# Antibody Fv variants against a DUF4224 domain-containing protein

Target, a DUF4224 domain-containing protein from Pseudomonadota: MFLTEEEVAELTGYKRARDQVRWLERERFGFVIDGNGRPKVLREVVLARLGSVSSKRKEPQLRLA

Starting Fv: VH: QVQLVQSGAEVKKPGASVKVSCKASGYTFTDHYMHWVRQAPGQGLEWIGYINIELGTTHYNQKFKNRVTMTRDTSTSTAYMELSRLRSEDTAVYYCARAEVDDETIAELFDIWGQGTTLTVSS VL: DIQMTQSPSSLSASVGDRVTITCKASQSLSTDGNNRLNWYQQKPGKAPKLLIYAASSLQSGVPSRFSGSGSGTDFTLTISPVQAEDFATYYCQQDNDYPYTFGAGTKLELK

Structure prediction before any mutation:
Amino acid sequence: MFLTEEEVAELTGYKRARDQVRWLERERFGFVIDGNGRPKVLREVVLARLGSVSSKRKEPQLRLA
Amino acid sequence: QVQLVQSGAEVKKPGASVKVSCKASGYTFTDHYMHWVRQAPGQGLEWIGYINIELGTTHYNQKFKNRVTMTRDTSTSTAYMELSRLRSEDTAVYYCARAEVDDETIAELFDIWGQGTTLTVSS
Amino acid sequence: DIQMTQSPSSLSASVGDRVTITCKASQSLSTDGNNRLNWYQQKPGKAPKLLIYAASSLQSGVPSRFSGSGSGTDFTLTISPVQAEDFATYYCQQDNDYPYTFGAGTKLELK
Repeated sequence: MFLTEEEVAELTGYKRARDQVRWLERERFGFVIDGNGRPKVLREVVLARLGSVSSKRKEPQLRLA
Repeated sequence: QVQLVQSGAEVKKPGASVKVSCKASGYTFTDHYMHWVRQAPGQGLEWIGYINIELGTTHYNQKFKNRVTMTRDTSTSTAYMELSRLRSEDTAVYYCARAEVDDETIAELFDIWGQGTTLTVSS
Repeated sequence: DIQMTQSPSSLSASVGDRVTITCKASQSLSTDGNNRLNWYQQKPGKAPKLLIYAASSLQSGVPSRFSGSGSGTDFTLTISPVQAEDFATYYCQQDNDYPYTFGAGTKLELK
């Protein structure tokens, strides 16, 4: 199941597709671009990246090297 | 010095394919995205898309979807753009351009360009 | 897609003149306090050269006689005073959203 547009905005902190895509690339999340140029992110991808680290942070994002 | 050197001019028939190369030097190839932009004779500039050199992921202008493929070879610091099912309207100069993202404004700056590769598509 | 409309399509000027070129976007380029509009110069047979980014920021190595202004949908490039090396074609380009799009260009010619 893909994240909603609102969930992608929450994850990335950006509203524009261009900025969301750049953030996902820099943070090395897996995603695809749909026919409207919007990033589509699987919920499982987010959970896999964040699930091995404590979820006690208020910010849901994990900083990766 | 930082430079992008592109492959030479191409003449193709409609229906054929072309693969343009762009060899980078003077910087760490994987630290930057590579964009491709074209310009038909006497016309303006048209963005084709980009490749993330580090990851190999791409984003194409929907106009070229299913006809364009961007790749790179990190061992030779060379980016490639292939355009298939050529039409006369594809006659243009094709540029590769290195992108830099400004940290403050997040503007994407095409700061280094290749010299251009002329493609002529004619019967 | 964001359409970019430049005007005029061409103009003539003398060395020493003040020239303005306008660019209008079909939707706002203002996002999070940034105006995502860039200006490029291109001379015949050459690749484009970046002049201005983020509407008003001068690229390194570009003379200060070039300046950019505007916000939202309406932007201008100003050259003052025009020098002999400034006769070229100028393009605005938006990087606010994909696909990136350019204006049709404004050719600055010697009067």

The site centred on a charged target helix carrying R18, D19, V21, R22 and E25. It extended to R16 in the preceding loop, to R28, and to a strand and turn around I33 and G35. Target residues carry no prefix here, while binder residues are marked H: for the heavy chain and L: for the light chain, numbered sequentially along each.

In the starting design, much of the interface converged on R18, which formed salt bridges with H:E108 and L:D95 and lay against L:Y98 and L:Y100. Further along the helix, H:Y33 and H:Y50 hydrogen bonded to E25. All structures and binding effects were computed, not measured. Each variant was built on, and compared with, the best design so far, called the baseline.

## 1. H:L55F

The H:L55F variant, modelled in complex with the target, was seemingly a weaker binder. The leucine sat in CDR-H2 and only grazed E25 and R28. With phenylalanine, the complex had no reliable pose, so its contacts could not be read. A larger, rigid ring may have fitted poorly beside these charged residues. The leucine was kept.

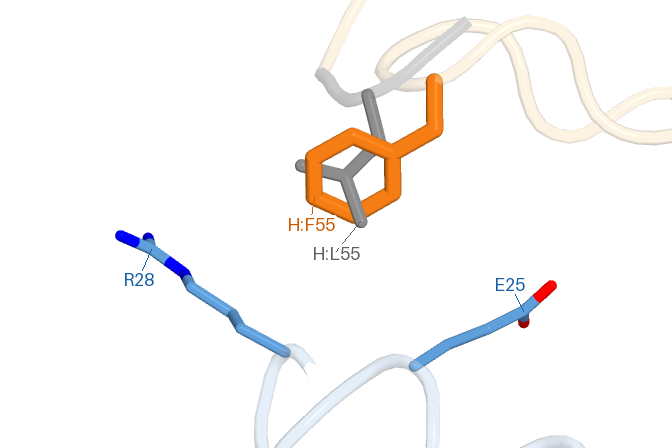
H:L55F beside target E25 and R28, with the old side chain in gray, the new one in orange and target residues in blue. Dashes in these pictures mark polar contacts in a single prediction; some don't hold up in repeat predictions, and the text doesn't count them.

## 2. H:N52S

H:N52S was predicted to lower the binder's affinity. This CDR-H2 asparagine made only marginal contact with E25, and the serine variant could not be placed on the target with confidence. Serine is also polar but has less reach, so it may have fallen short of the glutamate, although so light a contact explains little. The baseline was unchanged.

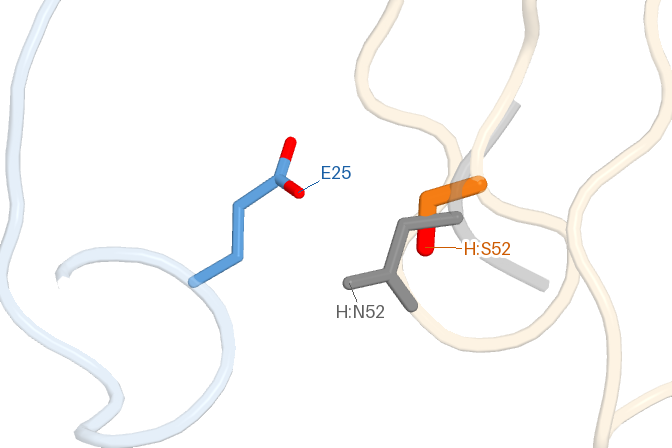
H:N52S shown with target E25.

## 3. L:D97N

The L:D97N mutant looked like a step backward in predicted binding. The aspartate, in CDR-L3, had hydrogen bonded to the backbone of R18, whereas asparagine gave no dependable binding geometry. Asparagine preserves the shape but removes the charge, which suggests that a carboxylate mattered here. Such groups accept hydrogen bonds well from the exposed backbone amides near the start of a helix. The aspartate stayed.

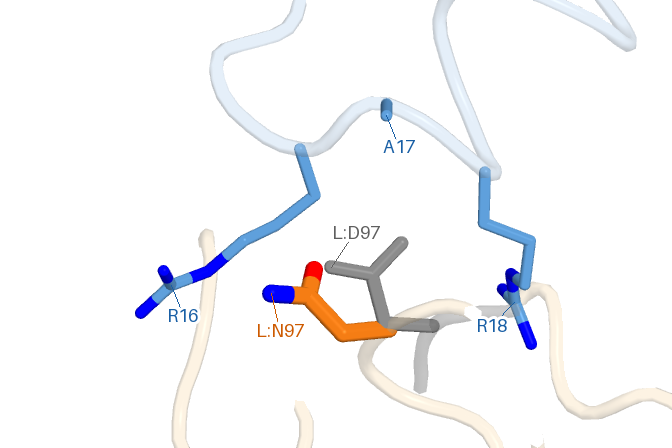
L:D97N shown with target R16, A17 and R18.

## 4. L:N96Y

Modelled with the target, the L:N96Y variant appeared to bind more weakly. The CDR-L3 asparagine had brushed R16 and R18, and the tyrosine left the pose uncertain. Both of its neighbours, L:D95 and L:D97, engaged R18, so a bulky ring between them may have disturbed that stretch of loop. The substitution was dropped.

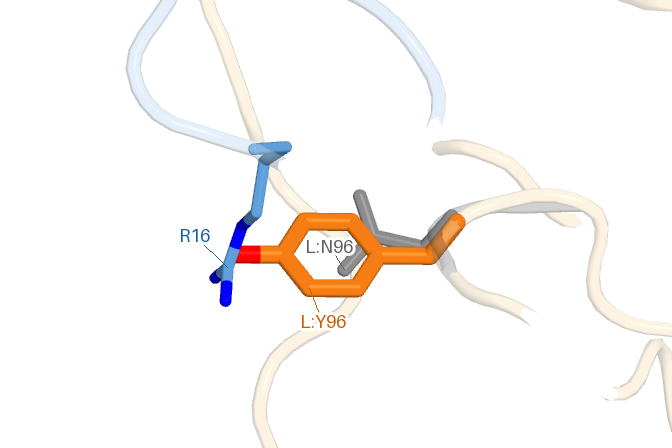
L:N96Y near target R16, with the variant laid onto the earlier design's pose.

## 5. H:A107D

The computed effect of H:A107D was to lower affinity. The alanine in CDR-H3 lay just within reach of R18, and no convincing complex emerged with aspartate. An acid near an arginine can look attractive, but R18 was already paired with H:E108 and L:D95. Added charge and bulk may have crowded that arrangement. The starting design remained the baseline.

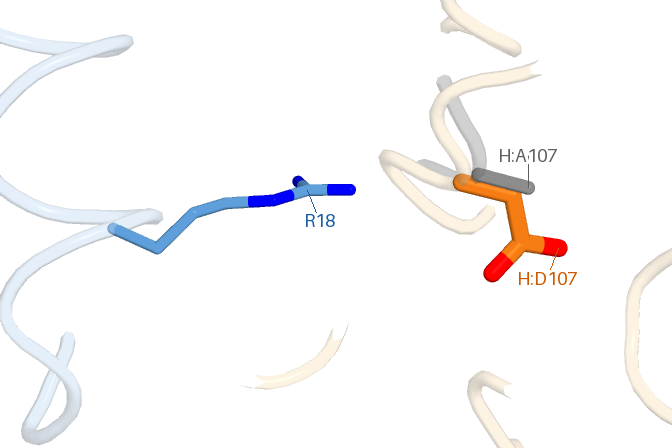
H:A107D shown with target R18.

## 6. H:I106L, L:R36Y and L:Y98L

The mutant combining H:I106L, L:R36Y and L:Y98L looked like an improvement in predicted binding. In CDR-H3, H:I106 had made a backbone hydrogen bond to R18. The leucine instead made backbone hydrogen bonds to R16 and R22 and rested against Y14 and D19. In CDR-L1, L:R36 had formed a salt bridge with D19 but held its positive charge close to R18, whereas the neutral tyrosine lay against R16. In CDR-L3, L:Y98 had packed against R18 and V21, while the leucine only skimmed R18, N36 and G37.

The pose shifted as well. H:Y33 and H:Y50 came against R18, H:N52 replaced H:Y50 as a hydrogen bond partner of E25, and L:T31 lost its hydrogen bond to R16. Relief of charge repulsion may have helped, but no single substitution could be credited. All three entered the new baseline.

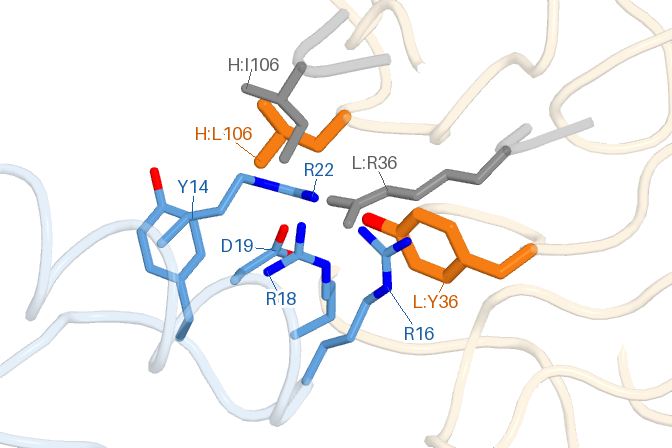
H:I106L and L:R36Y shown with target Y14, R16, R18, D19 and R22.

## 7. L:L98Y

The L:L98Y variant, modelled on the target, was seemingly a much stronger binder. Returning tyrosine to this CDR-L3 position replaced the leucine's glancing contacts with packing against A17 and G37. Such small residues leave a shallow surface that a flat ring can plausibly cover better than a branched side chain.

Next door, L:D97 gained a salt bridge with R38, and H:E108 settled against R18. H:Y33 lost its packing against R22, H:Y50 its packing against R18, and H:L106 its backbone hydrogen bond to R22. This variant became the baseline, differing from the start only by H:I106L and L:R36Y.

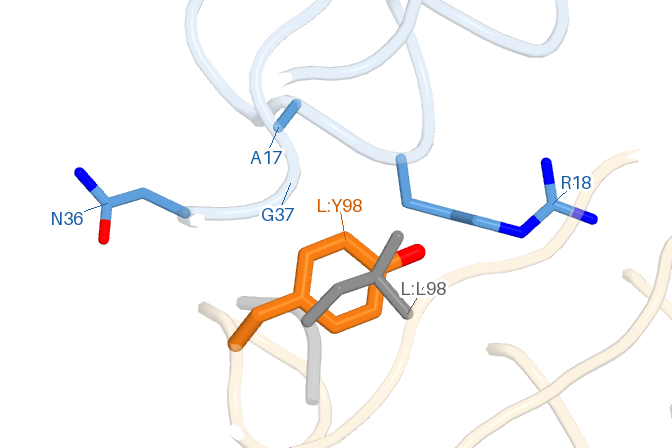
L:L98Y shown with target A17, R18, N36 and G37.

## 8. H:Y33D

H:Y33D lowered the predicted affinity. The CDR-H1 tyrosine had lain against R18 while hydrogen bonding to E25. Aspartate exchanged both roles for a salt bridge with R18, which also gained packing from H:Y50 and a hydrogen bond from L:Y98. The new ion pair apparently did not make up for a ring that could span basic and acidic residues on the helix. The tyrosine was retained.

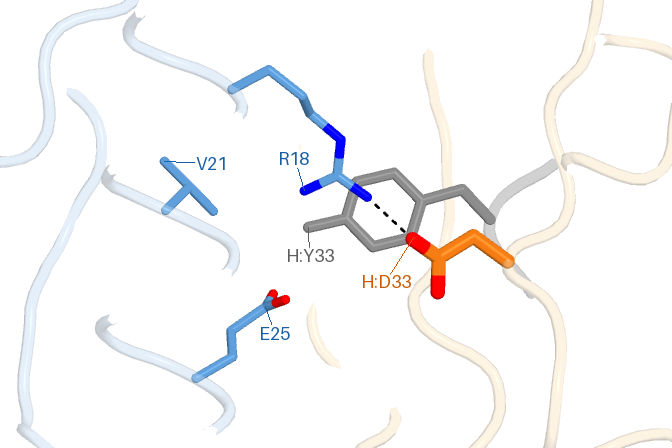
H:Y33D shown with target R18, V21 and E25.

## 9. H:D103F

The H:D103F mutant looked like a large step backward in computed binding. The CDR-H3 aspartate had formed a salt bridge with R22, whereas phenylalanine found no lasting contact with the target. L:D32 also lost its packing against Y14. The size of the effect suggests that the charge pair helped anchor CDR-H3, though leaving a hydrophobic ring without a partner may have added to the cost. The baseline kept its aspartate.

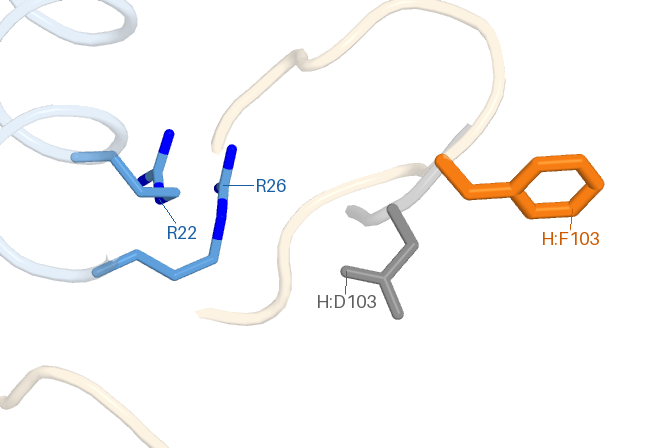
H:D103F shown with target R22 and R26.

## 10. H:L106N

In the modelled complex, the H:L106N variant appeared to be a stronger binder. Asparagine kept this CDR-H3 position's backbone hydrogen bond to R16 and its packing against D19. It gave up the leucine's contact with Y14 and added a hydrogen bond to R22. A neutral amide probably suited this spot between an acid and a base, since it can hydrogen bond without repelling either. H:L106N was carried into the baseline.

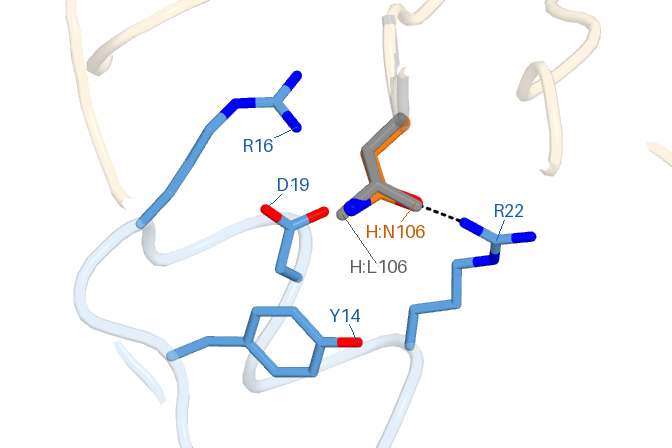
H:L106N shown with target Y14, R16, D19 and R22.

## 11. L:T31E, L:Y36W and L:D95R

Together, L:T31E, L:Y36W and L:D95R were predicted to lower affinity sharply. All three original residues had engaged R16. In CDR-L1, L:T31 lay against K15 and R16, and L:Y36 lay against R16 while hydrogen bonding to D19. In CDR-L3, L:D95 held R16 through a salt bridge and a backbone hydrogen bond.

The variant had no trustworthy pose. Reversing the charge beside R16 was a likely cause, and tryptophan also lacks the tyrosine's hydroxyl, but the effects could not be separated. None of the substitutions was kept.

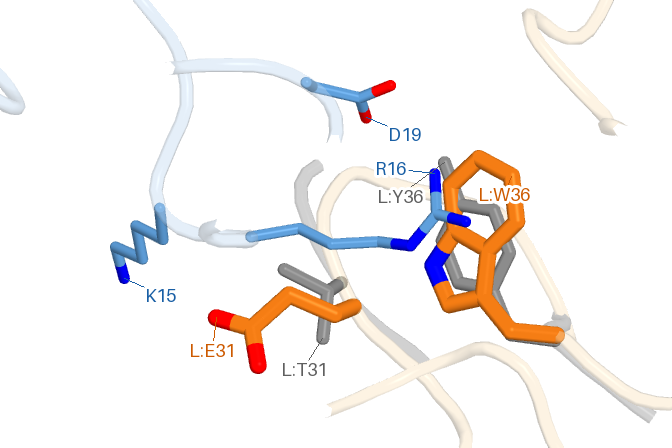
L:T31E and L:Y36W shown with target K15, R16 and D19.

## 12. H:N106S, L:D32N and L:D97E

The mutant with H:N106S, L:D32N and L:D97E looked like a major setback for predicted binding. H:S106 made backbone hydrogen bonds to R16 and R18 but lacked the asparagine's contacts with D19 and R22. In CDR-L1, L:D32 had packed against Y14 and K15 and hydrogen bonded to the K15 backbone. Asparagine there removed a like charge near D19, yet scarcely reached K15. L:E97 kept the aspartate's charge but lost its salt bridge with R38 and found no stable replacement.

The pose moved, taking H:Y33 off R18 and H:H59 off N36 and G37. New contacts, from H:T57 to E25 and from L:Y98 and L:Y100 to R18, evidently did not compensate. Each substitution was chemically conservative, and which cost most was unclear. The baseline stood.

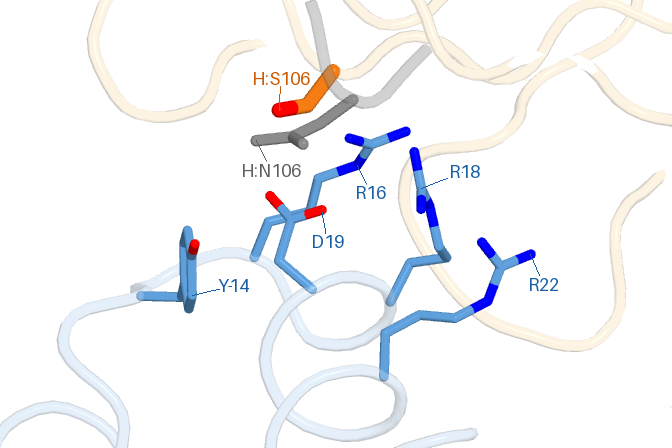
H:N106S shown with target Y14, R16, R18, D19 and R22.

## 13. H:N106D, L:D95E and L:Y98Q

The variant carrying H:N106D, L:D95E and L:Y98Q was seemingly a weaker binder when modelled. H:D106 made backbone hydrogen bonds to R16 and R22 and still lay against D19, but now put a negative charge beside it. L:E95 preserved the aspartate's interactions with R16. L:Q98 lost the ring's packing against A17 and G37, leaving only faint contacts.

Elsewhere, H:Y33 gained contact with R22 and H:Y50 with R18. However, H:D103 lost its salt bridge with R22, L:Y36 its hydrogen bond to D19, and H:H59 its packing against N36. Repulsion at D19 and the missing ring were both plausible causes. The variant was set aside.

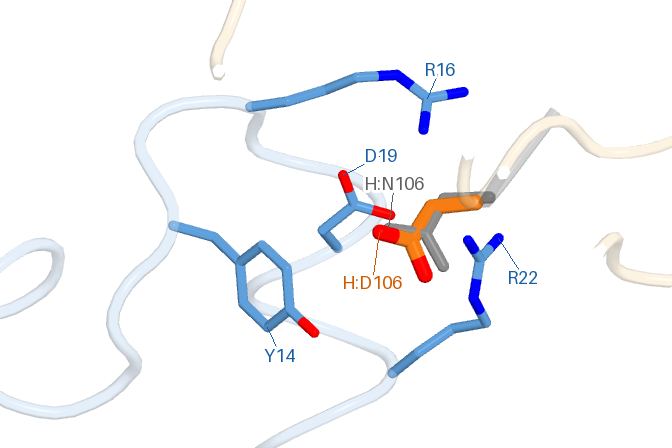
H:N106D shown with target Y14, R16, D19 and R22.

## 14. H:Y50L, H:V101W and L:Y36G

The combination of H:Y50L, H:V101W and L:Y36G greatly lowered the computed affinity. In CDR-H2, H:Y50 had only brushed I33, and leucine made no persistent contact. In CDR-H3, tryptophan extended the valine's packing against R22 to include R18. Glycine removed the L:Y36 side chain that had lain against R16 and hydrogen bonded to D19.

L:L29 and L:N34 gained backbone hydrogen bonds to R16, while that of H:N106 switched from R16 to R18. H:Y33 came off R18, and H:Q62 lost its hydrogen bond to N36. The tryptophan may have displaced useful contacts and the glycine may have left a gap, but neither was tested alone. None was carried forward.

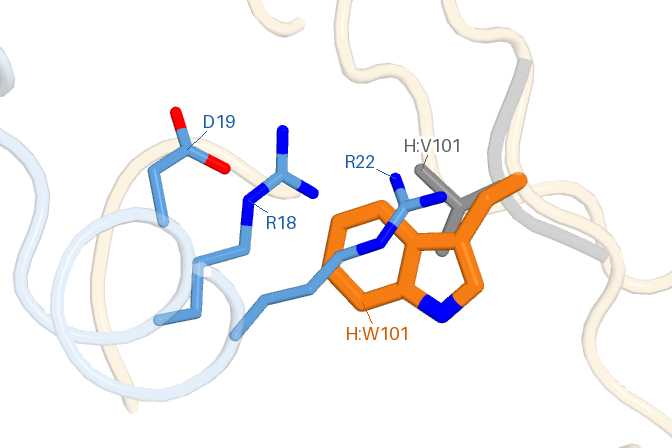
H:V101W near target R18, D19 and R22, with the old binder laid onto the new pose.

## 15. L:N96E

The L:N96E mutant looked like a step backward in predicted affinity. Both asparagine and glutamate made only slight contact with R16, so the contacts did not explain the result. Tyrosine had also fared worse here, which may mean that asparagine supported the shape of CDR-L3. It stayed in place.

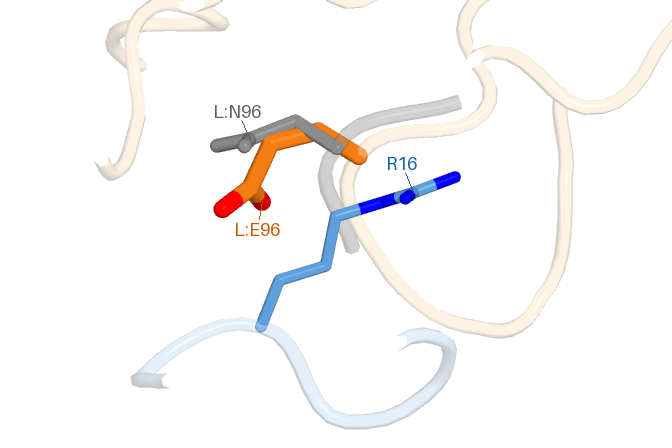
L:N96E shown with target R16.

## 16. H:D103E, H:E108D and L:Y100H

Modelled in complex, the variant with H:D103E, H:E108D and L:Y100H appeared to be a far weaker binder. In CDR-H3, the longer H:E103 lost the salt bridge with R22. The shorter H:D108 formed salt bridges with R16, R18 and R22, but no longer packed against R18 as the glutamate had. In CDR-L3, L:Y100 had lightly touched R16 and R18, while histidine made no consistent contact. L:Y36 also lost its hydrogen bond to D19.

The extra salt bridges did not rescue the variant. The result was consistent with H:D103F in pointing to a need for aspartate at that position, although the other substitutions may have contributed. The baseline was retained.

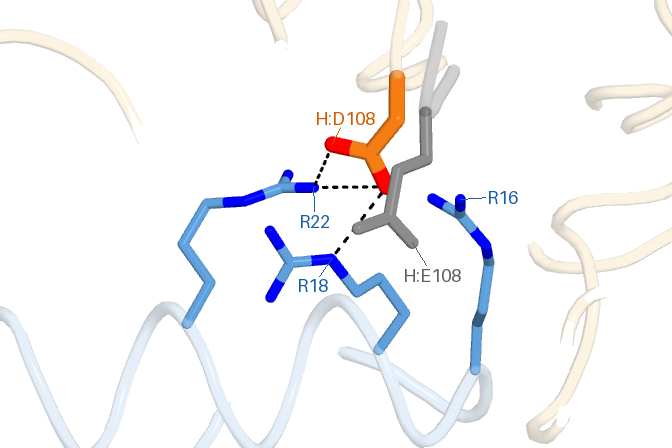
H:E108D shown with target R16, R18 and R22.

## The best design and what the target favored

The best design was variant 10, which differed from the start by H:I106N and L:R36Y. It was predicted to bind far better than the starting Fv, and its interface was modelled with confidence.

Final Fv: VH: QVQLVQSGAEVKKPGASVKVSCKASGYTFTDHYMHWVRQAPGQGLEWIGYINIELGTTHYNQKFKNRVTMTRDTSTSTAYMELSRLRSEDTAVYYCARAEVDDETNAELFDIWGQGTTLTVSS VL: DIQMTQSPSSLSASVGDRVTITCKASQSLSTDGNNYLNWYQQKPGKAPKLLIYAASSLQSGVPSRFSGSGSGTDFTLTISPVQAEDFATYYCQQDNDYPYTFGAGTKLELK

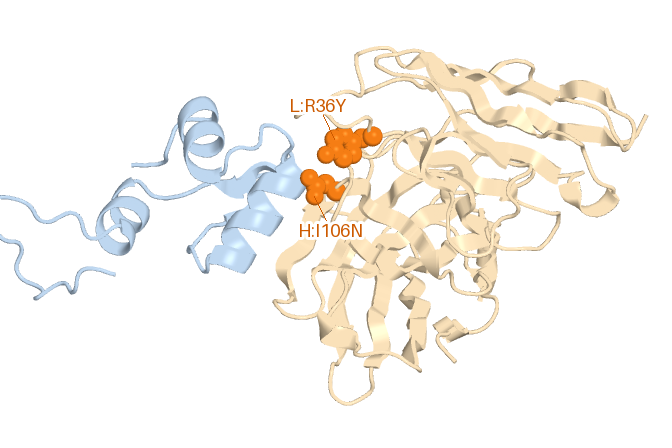
The whole final complex, with the target in pale blue, the binder in pale orange and the side chains that differ from the start as orange spheres.

The predictions favored precisely placed acids facing the target's arginines: L:D95 at R16, H:E108 at R18, H:D103 at R22 and L:D97 at R38. They also favored tyrosines. H:Y33 and L:Y36 each lay against an arginine while hydrogen bonding to a nearby acid, and L:Y98 covered A17 and G37. Between D19 and R22, the neutral amide of H:N106 did best. Single substitutions gave the most direct support for H:Y33, H:D103, H:N106 and L:Y98. Around this core, L:T31 and L:D32 held the loop from Y14 to R16, H:N52 bonded to E25, and H:H59 and H:Q62 met the turn around N36.

The predictions argued against adding acids merely because arginines were near, as at H:Y33, H:A107 and L:N96, and against aromatic rings at H:L55, H:D103 and L:N96. Combinations that changed the length of the paired acids, put a positive charge against R16 or added a negative one beside D19 also fared worse. On this charged surface, the modelled preference was for side chains with the right reach and packing as well as a complementary charge.